A largely helical surface on which aromatic and aliphatic side chains lie among charged and amide groups poses a double problem: a binder must bury the nonpolar atoms without leaving their polar neighbours deprived of both water and a partner. Here the surface belongs to a TIGR02301 family protein, and the binder is an antibody Fv.

Target sequence: MKAAWHHRIRTTVRLVTVLATVWCLPSGARAVDPLYQPQMERLAEIMGSLYFLEPLCKAGGADWRAQMEALIAADEPDEDRRQRLAGAFNSGYTSFARLYEVCTDSASEALTRLLAEAEKTARDIHSRYAE

Starting Fv: VH: EVKLLESGGGLVKPGGSLKLSCTASGITLNDYYMSWVRQIPEKRLEWVASIENSGTTYYPDSVAGRFTISRDNVRNILYLQMSSLRSEDTALYYCARGVPLKYWGQGTLVTVSS VL: DIVMTQAAFSNPVTLGTSASISCRSTKSILSNDPGLLMYWYLQKPGQSPQLLIYQNGNLASGVPNRFSSSGSGTDFTLRISRVEAEDVGVYYCAQITPTSATFGGGTKLEIK

Modelled complex:
Amino acid sequence: MKAAWHHRIRTTVRLVTVLATVWCLPSGARAVDPLYQPQMERLAEIMGSLYFLEPLCKAGGADWRAQMEALIAADEPDEDRRQRLAGAFNSGYTSFARLYEVCTDSASEALTRLLAEAEKTARDIHSRYAE
Amino acid sequence: EVKLLESGGGLVKPGGSLKLSCTASGITLNDYYMSWVRQIPEKRLEWVASIENSGTTYYPDSVAGRFTISRDNVRNILYLQMSSLRSEDTALYYCARGVPLKYWGQGTLVTVSS
Amino acid sequence: DIVMTQAAFSNPVTLGTSASISCRSTKSILSNDPGLLMYWYLQKPGQSPQLLIYQNGNLASGVPNRFSSSGSGTDFTLRISRVEAEDVGVYYCAQITPTSATFGGGTKLEIK
Repeated sequence: MKAAWHHRIRTTVRLVTVLATVWCLPSGARAVDPLYQPQMERLAEIMGSLYFLEPLCKAGGADWRAQMEALIAADEPDEDRRQRLAGAFNSGYTSFARLYEVCTDSASEALTRLLAEAEKTARDIHSRYAE
Repeated sequence: EVKLLESGGGLVKPGGSLKLSCTASGITLNDYYMSWVRQIPEKRLEWVASIENSGTTYYPDSVAGRFTISRDNVRNILYLQMSSLRSEDTALYYCARGVPLKYWGQGTLVTVSS
Repeated sequence: DIVMTQAAFSNPVTLGTSASISCRSTKSILSNDPGLLMYWYLQKPGQSPQLLIYQNGNLASGVPNRFSSSGSGTDFTLRISRVEAEDVGVYYCAQITPTSATFGGGTKLEIK
């Protein structure tokens, strides 16, 4: 329990910390998307799915809505990008909420895979776009 | 088919207490997100409590500290304990399942009146 | 706090014509907060509320495709393309999360 709980917390903290360092240094005020926008939208979608799946499967973990809000605050997106990120989060949530009322084996498997993908996506963004 | 059945409504004086129950056939309530929502007839719906699968509870400010949602896993019953009742708490109280609230019971009427 | 505003009555409609029901929320919540999801409910006379539409216009199971939703930011619309007698009732918009729910005041659909 203690070790697994610490791994969950460290993963959550790492995701926010990694993305905060990338997003605290936005480049110039251009109208075009940052190069990382597609990966950021995927990460937002995963966080929305986790926001549904973790309570459903009685998993301890991060407050994924609070993590998403922190990510947006660190990224400081314009309104169009903000709406796409929030929309991706909400789409990720809704896609699972429509399908699952209880934590089936497939829901539990999705939770495990999405936690791993979230960590990978956050690290990929950090390693490719933070210097 | 899942059927949710509320009970325990009635007439109570201001400052009084009442405990509502919700039962369901064919499911274990502990596995589900469960909520209480109230409605004054032909008026708006107002959410008043939720309990998630893990047991964590949530309340709006209007009832926080006065209402408590809980479950009895042995008897498979969801409860709403209401205390310090006010006339504004008069409503039909629904038990609902899911996020979003997908399945609703028929409601039980609570009247708070001197 | 989130406020959801609906007109209490729609304009009465003739059976077979279309109807629109509007919902507006306070700007600061829908535009700026992930996880504040919009839903539509119908309460038919003498019945409990029933879910019609999930966020992004996804119909609940058993809801006919003549129901649709649109909108962005703070303004949302439910449309019924061919109103039938069984569509009579009160329509509620709602913002629902795992930790809270807020309903609009409801709009009563009336048939001429």

Numbering runs sequentially along each chain, without an antibody numbering scheme. All structures and all effects on binding are computed predictions, not measurements. The starting Fv, which has no reliable placement on the target, serves as the current lead until a design improves on it.

The light-chain N32S+P34F variant is predicted to be an affinity-reducing change. Both edits lie in CDR-L1, where an amide gives way to a small hydroxyl and a proline to an aromatic ring. Neither version is placed with confidence, so contacts cannot explain the decline, and the edits are dropped.

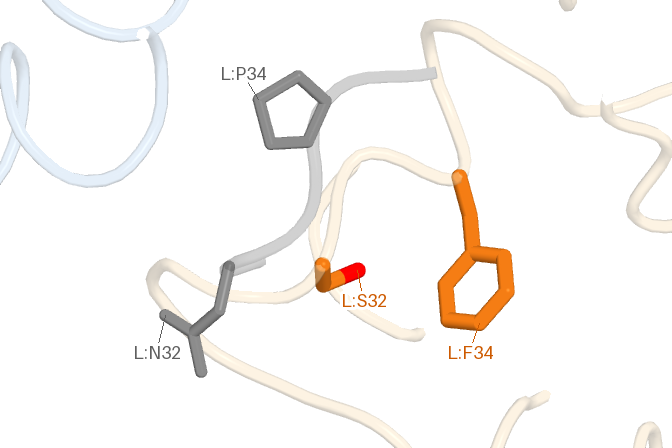
Light-chain N32S+P34F, with the old binder laid onto the new pose, old side chains in gray and new ones in orange; target residues, blue in close-ups, are too distant to be drawn here. In every panel, a dashed line is a polar contact in that particular model; only those that persist from model to model count as bonds in the text.

The computed effect of heavy-chain N53M with light-chain G35I+Y54Q is detrimental. This design adds nonpolar bulk to CDR-H2 and CDR-L1 and removes an aromatic ring from the light-chain framework. The binding mode stays undefined, leaving no structural explanation, and the starting Fv remains the current lead.

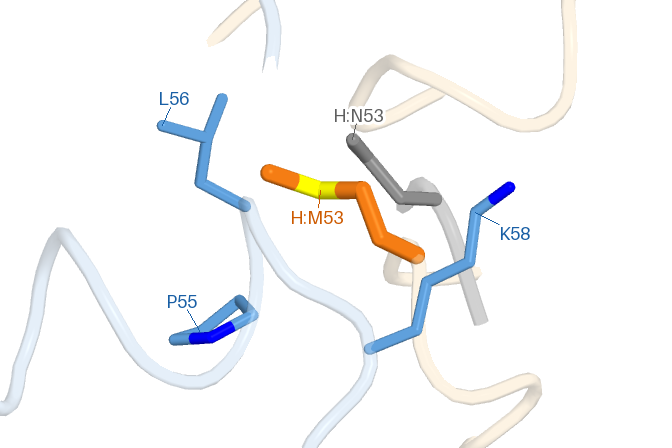
Heavy-chain N53M with target P55, L56 and K58.

The binder is changed by heavy-chain R97N with light-chain P98L, and binding is predicted to be impaired. CDR-H3 loses a positive charge while CDR-L3 trades a rigid ring for a branched side chain. Without a trustworthy complex before or after, the cost cannot be traced to either edit, and this design is set aside.

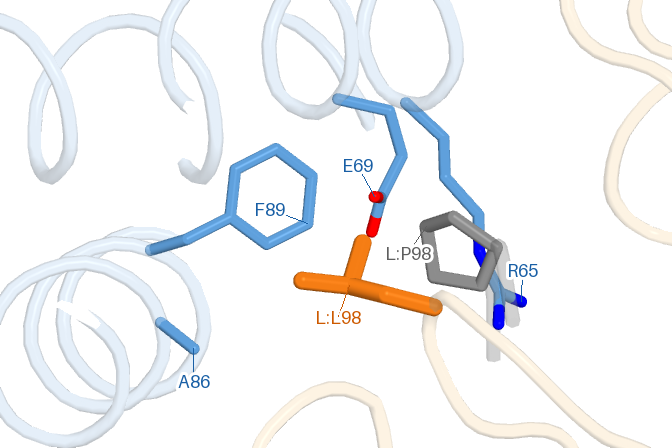
Light-chain P98L with target R65, E69, A86 and F89, the old binder laid onto the new pose.

The variant carrying heavy-chain N53P+S54N and light-chain P34L gains predicted affinity. A defined binding mode now appears. In CDR-H2, heavy-chain P53 rests against target L56 and K58, and heavy-chain N54 against target P55. In CDR-L1, light-chain L34 meets target F89. Nonpolar contact at separate patches plausibly fixes the orientation of the Fv, although no single edit can be credited. This design becomes the current lead.

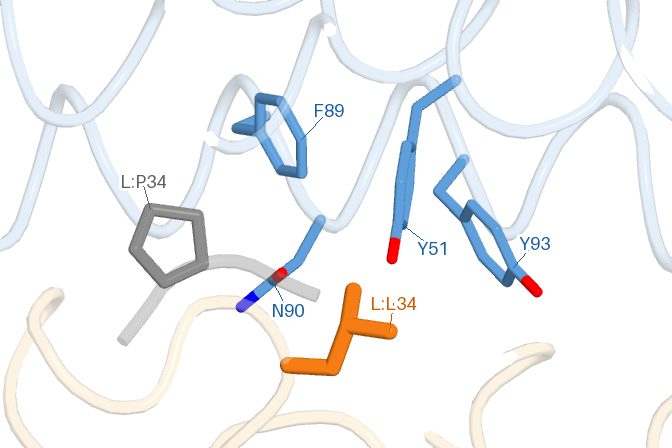
Light-chain P34L with target Y51, F89, N90 and Y93, the old binder laid onto the new pose.

In the modelled complex, heavy-chain Y33F is an affinity-enhancing change. The CDR-H1 tyrosine makes no persistent contact, whereas phenylalanine packs against target F52, P55 and L56. Only a hydroxyl is removed, which suggests that this nonpolar patch accepts the ring more readily without a polar group to desolvate. Across the interface, light-chain L30 now reaches target Q83, and light-chain N32 both packs against and hydrogen-bonds to target R82. The edit is carried forward.

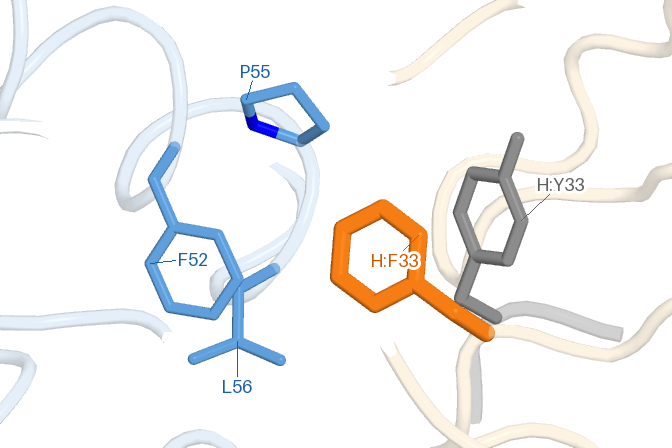
Heavy-chain Y33F with target F52, P55 and L56.

The predicted effect of light-chain D33E is strongly detrimental. In the current lead this CDR-L1 aspartate forms a salt bridge with target R65; with glutamate, the Fv can no longer be placed reliably. Because the charge is conserved, the extra methylene probably upsets either the geometry of the ion pair or the shape of the loop. Aspartate stays.

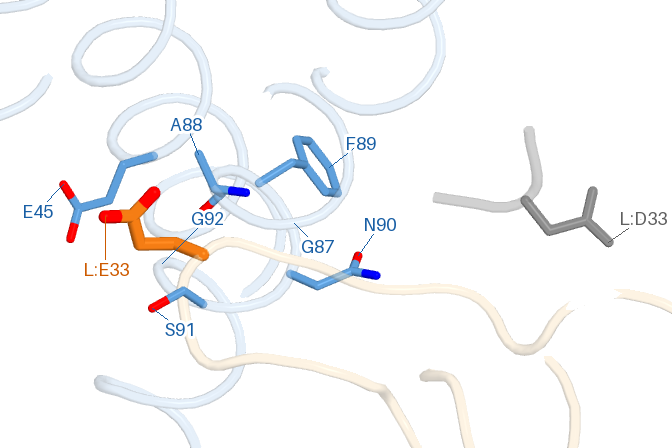
Light-chain D33E with target E45, G87, F89, N90 and S91, the variant laid onto the earlier design's pose.

Heavy-chain F33V+Y103K is combined with light-chain L37Q, and a large predicted impairment follows. In the current lead, heavy-chain F33 covers target F52, P55 and L56, heavy-chain Y103 lies against target E101, and light-chain L37 contacts target N90 and Y93. The variant has no dependable pose. Shrinking one packing residue and making the others more polar may erode nonpolar burial in several places, but their shares are unresolved. None is kept.

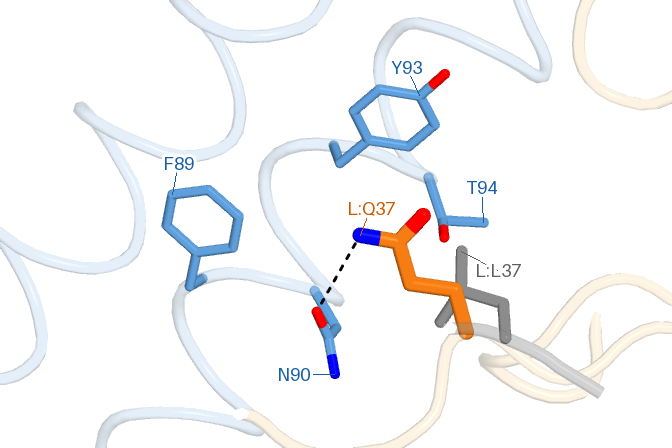
Light-chain L37Q with target F89, N90, Y93 and T94.

The light-chain L30A variant loses much of its predicted affinity. The CDR-L1 leucine packs against target Q83, and cutting it back to a methyl group leaves the whole placement uncertain. That contact seems modest for so large an effect, so the leucine may also support the conformation of its loop. The current lead is unchanged.

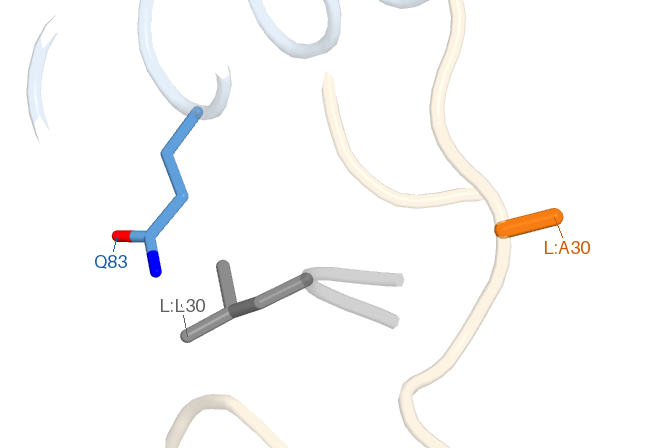
Light-chain L30A with target Q83, the variant laid onto the earlier design's pose.

Heavy-chain N30S+F33H+V99P is computed to be a sharply affinity-reducing change. Heavy-chain N30 only grazes target K58, but heavy-chain F33 occupies the patch around target F52, and heavy-chain V99 in CDR-H3 contacts target F52 and Y93. No well-defined complex survives the edits. A polar imidazole may suit that patch poorly, and proline may distort CDR-H3; this design does not separate the possibilities and is discarded.

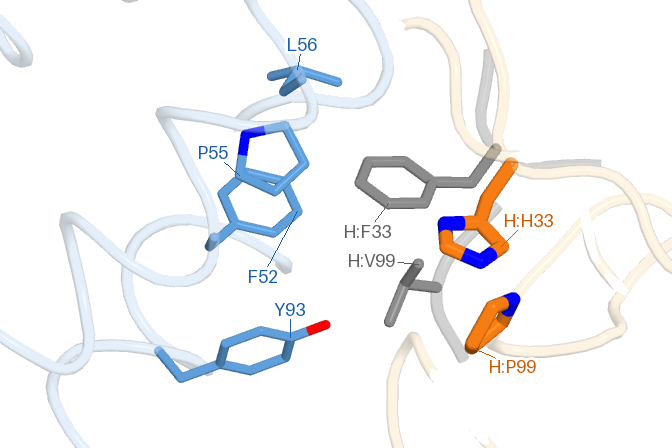
Heavy-chain F33H+V99P with target F52, P55, L56 and Y93.

The modelled effect of heavy-chain D31V+R97D is severely detrimental. In the current lead, heavy-chain D31 forms a salt bridge with target K58, and heavy-chain R97 with target E101. Valine cannot pair with the lysine, and aspartate would present a negative charge to the glutamate. Lost charge complementarity is a likely reason that the variant finds no settled position, and both original residues are retained.

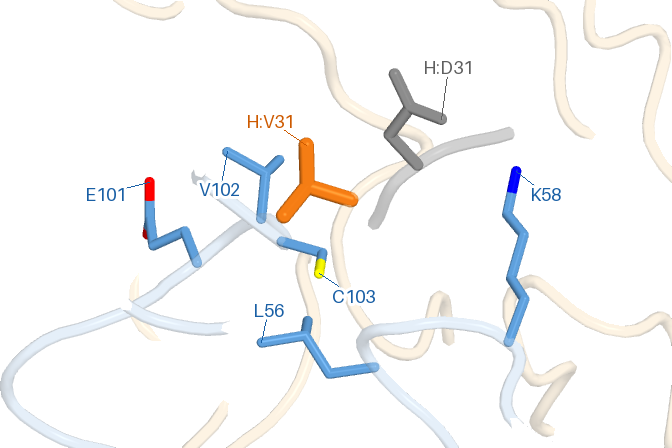
Heavy-chain D31V with target L56, K58, E101 and V102, the variant laid onto the earlier design's pose.

The binder receives heavy-chain Y32F with light-chain L34I+G35S, and predicted binding is greatly impaired. Heavy-chain F32 preserves the tyrosine's packing against target E101 and V102. In the current lead, light-chain L34 nestles among target R65, M68, E69, A86 and F89, and the backbones of light-chain L34 and G35 hydrogen-bond to target R65 and N90, respectively. Their replacements merely brush the surface. Light-chain L30 also leaves target Q83, light-chain N32 loses its hydrogen bond to target R82, and heavy-chain Y103 leaves target E101, though light-chain Q55 gains contact with target T94. The pattern suggests an unseated CDR-L1, and the edits are dropped.

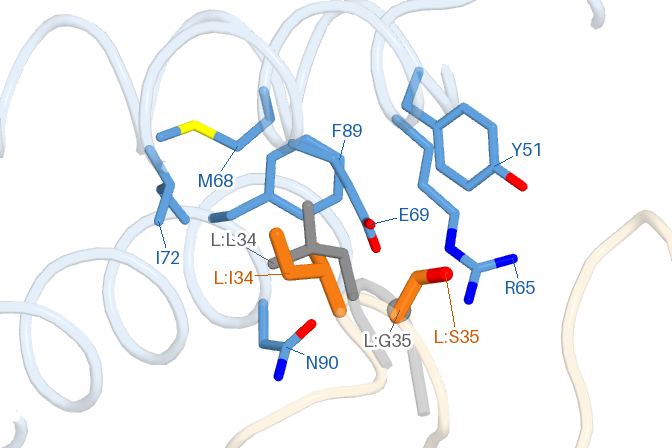
Light-chain L34I+G35S with target R65, M68, E69, F89 and N90.

The variant with heavy-chain N30Y and light-chain L37P suffers a large loss of predicted affinity. Tyrosine turns a marginal contact with target K58 into proper packing, while proline keeps the leucine's contact with target Y93 but not N90. Light-chain N32 disengages from target R82, to which the backbone of light-chain D33 now bonds, and light-chain L34 loses its backbone hydrogen bond to target R65. Proline may therefore reshape CDR-L1 at a cost exceeding any gain from tyrosine. The current lead stands.

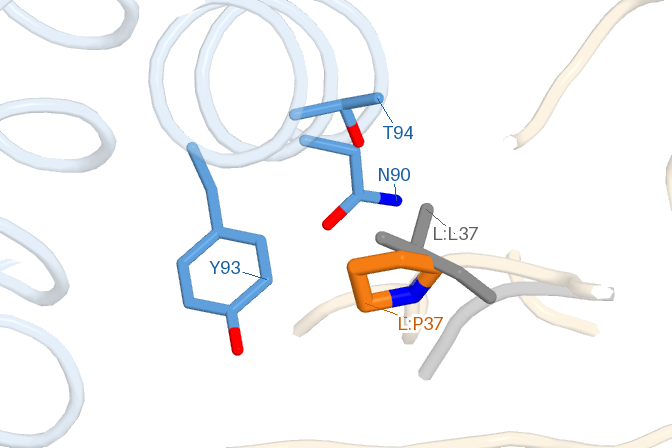
Light-chain L37P with target N90, Y93 and T94.

Heavy-chain Y103N with light-chain N32R+D33Y is predicted to be a strongly affinity-reducing change. The edits replace, respectively, a ring lying against target E101, an amide bonded to target R82 and a carboxylate paired with target R65. The resulting pose is unreliable. A bulkier, more positive CDR-L1 could be unwelcome beside these arginines, although the heavy-chain edit may contribute too. The design is not retained.

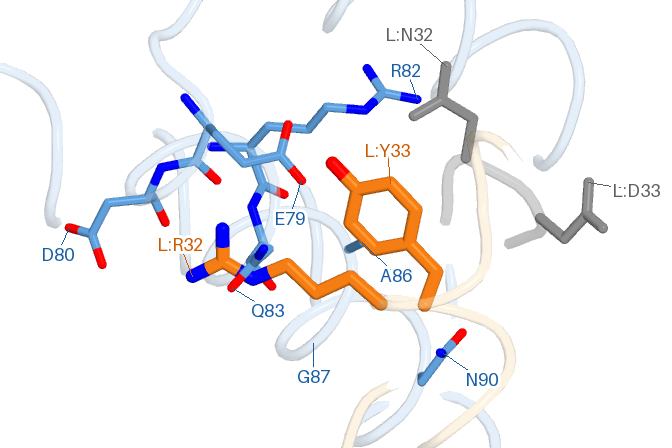
Light-chain N32R+D33Y with target E79, D80, R82, Q83 and N90, the variant laid onto the earlier design's pose.

The computed effect of heavy-chain P53R is highly detrimental. Proline fits against target P55, L56 and K58, whereas the arginine variant cannot be positioned with confidence. A long cation is probably ill suited to a nonpolar patch bordered by lysine, and CDR-H2 may also miss the backbone restraint of proline, which stays in the current lead.

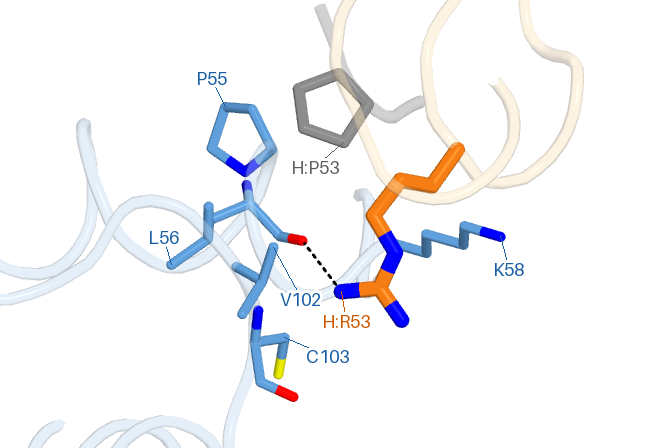
Heavy-chain P53R with target P55, L56, K58, V102 and C103.

The binder is changed by light-chain L37F+P98L, and predicted binding is enhanced. Light-chain F37 keeps the leucine's contacts with target N90 and Y93 and extends to T94, while light-chain L98 packs against target Y51 and Y93 as proline does. Light-chain Q55 gains packing with target T94 and a hydrogen bond to target R98, and heavy-chain N54 reaches target K58. In exchange, packing is lost between heavy-chain V99 and target Y93, heavy-chain Y103 and target E101, and light-chain L30 and target Q83. The larger side chains may fill the space around target Y93 better. Neither edit is isolated, and light-chain P98L also occurs in an earlier unfavorable design, so its value may depend on context. Both enter the current lead.

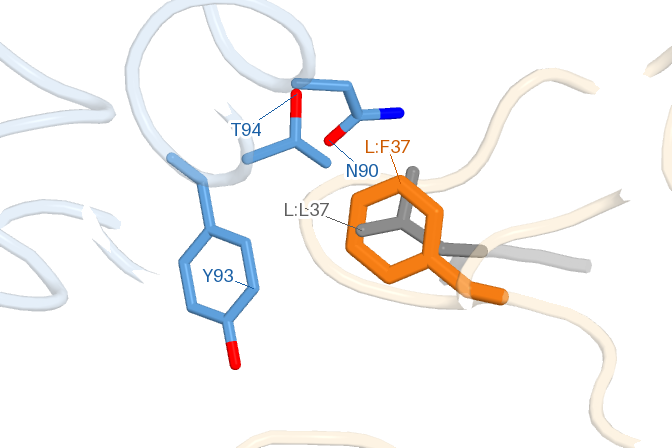
Light-chain L37F with target N90, Y93 and T94.

The variant bearing heavy-chain D31N and light-chain N32G+L34I loses predicted affinity by a wide margin. The salt bridge to target K58 is reduced to a hydrogen bond. Light-chain N32, which in the current lead now hydrogen-bonds to target Q83 and N90 and packs against A86, becomes a glycine that only skims target R82, Q83 and A86. Light-chain I34 retains most of the leucine's contacts, including the backbone bond, but no longer packs against target R65. Weakened polar contacts are a plausible cause, without excluding a cost from isoleucine. The edits are dropped.

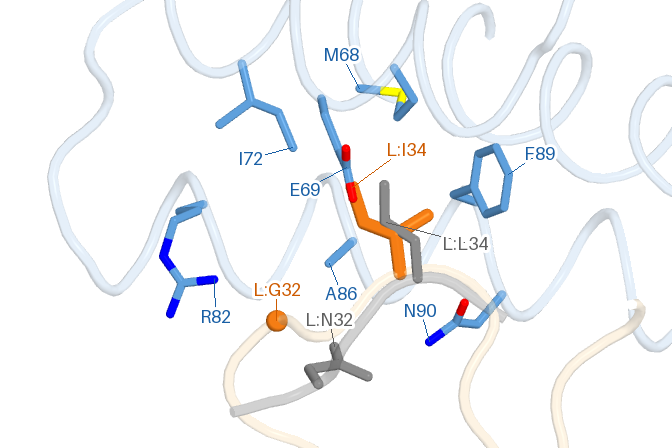
Light-chain N32G+L34I with target M68, E69, R82, A86, F89 and N90.

In the modelled complex, heavy-chain G98H is an affinity-reducing change. Neither residue at this CDR-H3 position makes lasting contact with the target, so the effect appears indirect. Light-chain L98 gains contact with target F52, while light-chain Y54 and Q55 lose their packing against target R98 and T94, respectively. The added bulk may shift how the light chain sits, and glycine is kept.

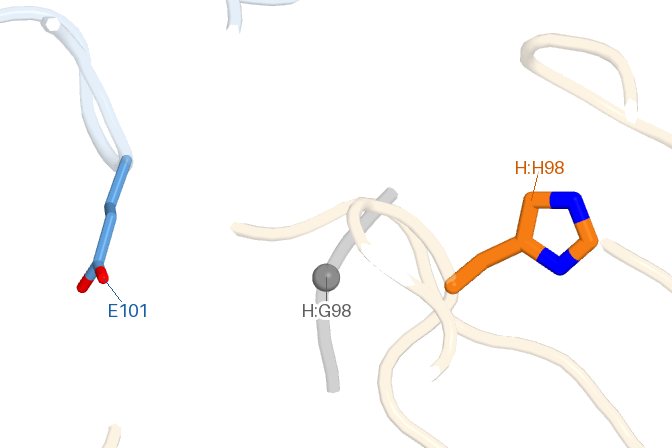
Heavy-chain G98H with target E101.

The best design overall carries heavy-chain Y33F+N53P+S54N and light-chain P34L+L37F+P98L. It has a confidently modelled interface and is predicted to bind far better than the starting Fv.

Final Fv: VH: EVKLLESGGGLVKPGGSLKLSCTASGITLNDYFMSWVRQIPEKRLEWVASIEPNGTTYYPDSVAGRFTISRDNVRNILYLQMSSLRSEDTALYYCARGVPLKYWGQGTLVTVSS VL: DIVMTQAAFSNPVTLGTSASISCRSTKSILSNDLGLFMYWYLQKPGQSPQLLIYQNGNLASGVPNRFSSSGSGTDFTLRISRVEAEDVGVYYCAQITLTSATFGGGTKLEIK

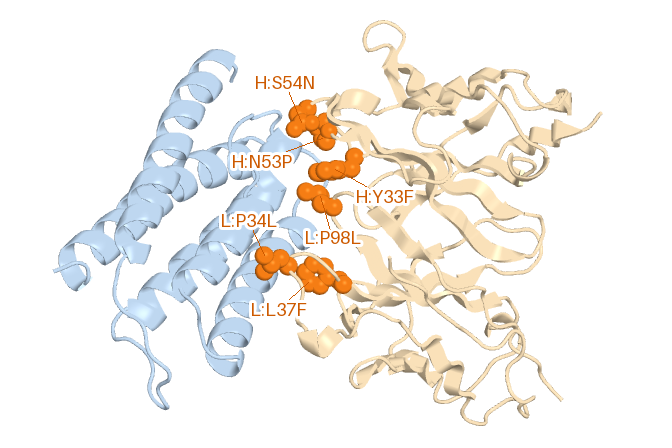
The whole final complex, with the target in pale blue, the binder in pale orange and side chains that differ from the start as orange spheres.

The predictions favor a binder that covers separate nonpolar patches and pairs with the polar groups around them. Target F52, P55 and L56 are best served by a ring without a hydroxyl at heavy-chain 33, next to a compact proline at heavy-chain 53, with heavy-chain E52 and N54 adding contact. Alongside, an acid at heavy-chain 31 and a base at heavy-chain 97 complement target K58 and E101, and an aromatic ring at heavy-chain 32 covers target E101 and V102.

On the other side, the favored design places leucine at light-chain 34 against target M68, A86 and F89, and large nonpolar residues at light-chain 37 and 98 around target Y93. Light-chain Y54 and Q55 engage target R98. The amide of light-chain N32 and the CDR-L1 backbone supply hydrogen bonds across target R65, R82, Q83 and N90. Light-chain L30 and D33 merit keeping, since single edits at each are very costly in an earlier lead, although in the final complex they bond to the target through their backbones.

The predictions disfavor arginine at heavy-chain 53 and histidine in place of the glycine at heavy-chain 98. With less certainty, because the edits come in groups, they also disfavor removing the heavy-chain salt bridges, placing small or polar residues at heavy-chain 33 or light-chain 37, and disturbing CDR-L1 with isoleucine at light-chain 34, a side chain at light-chain 35 or proline at light-chain 37.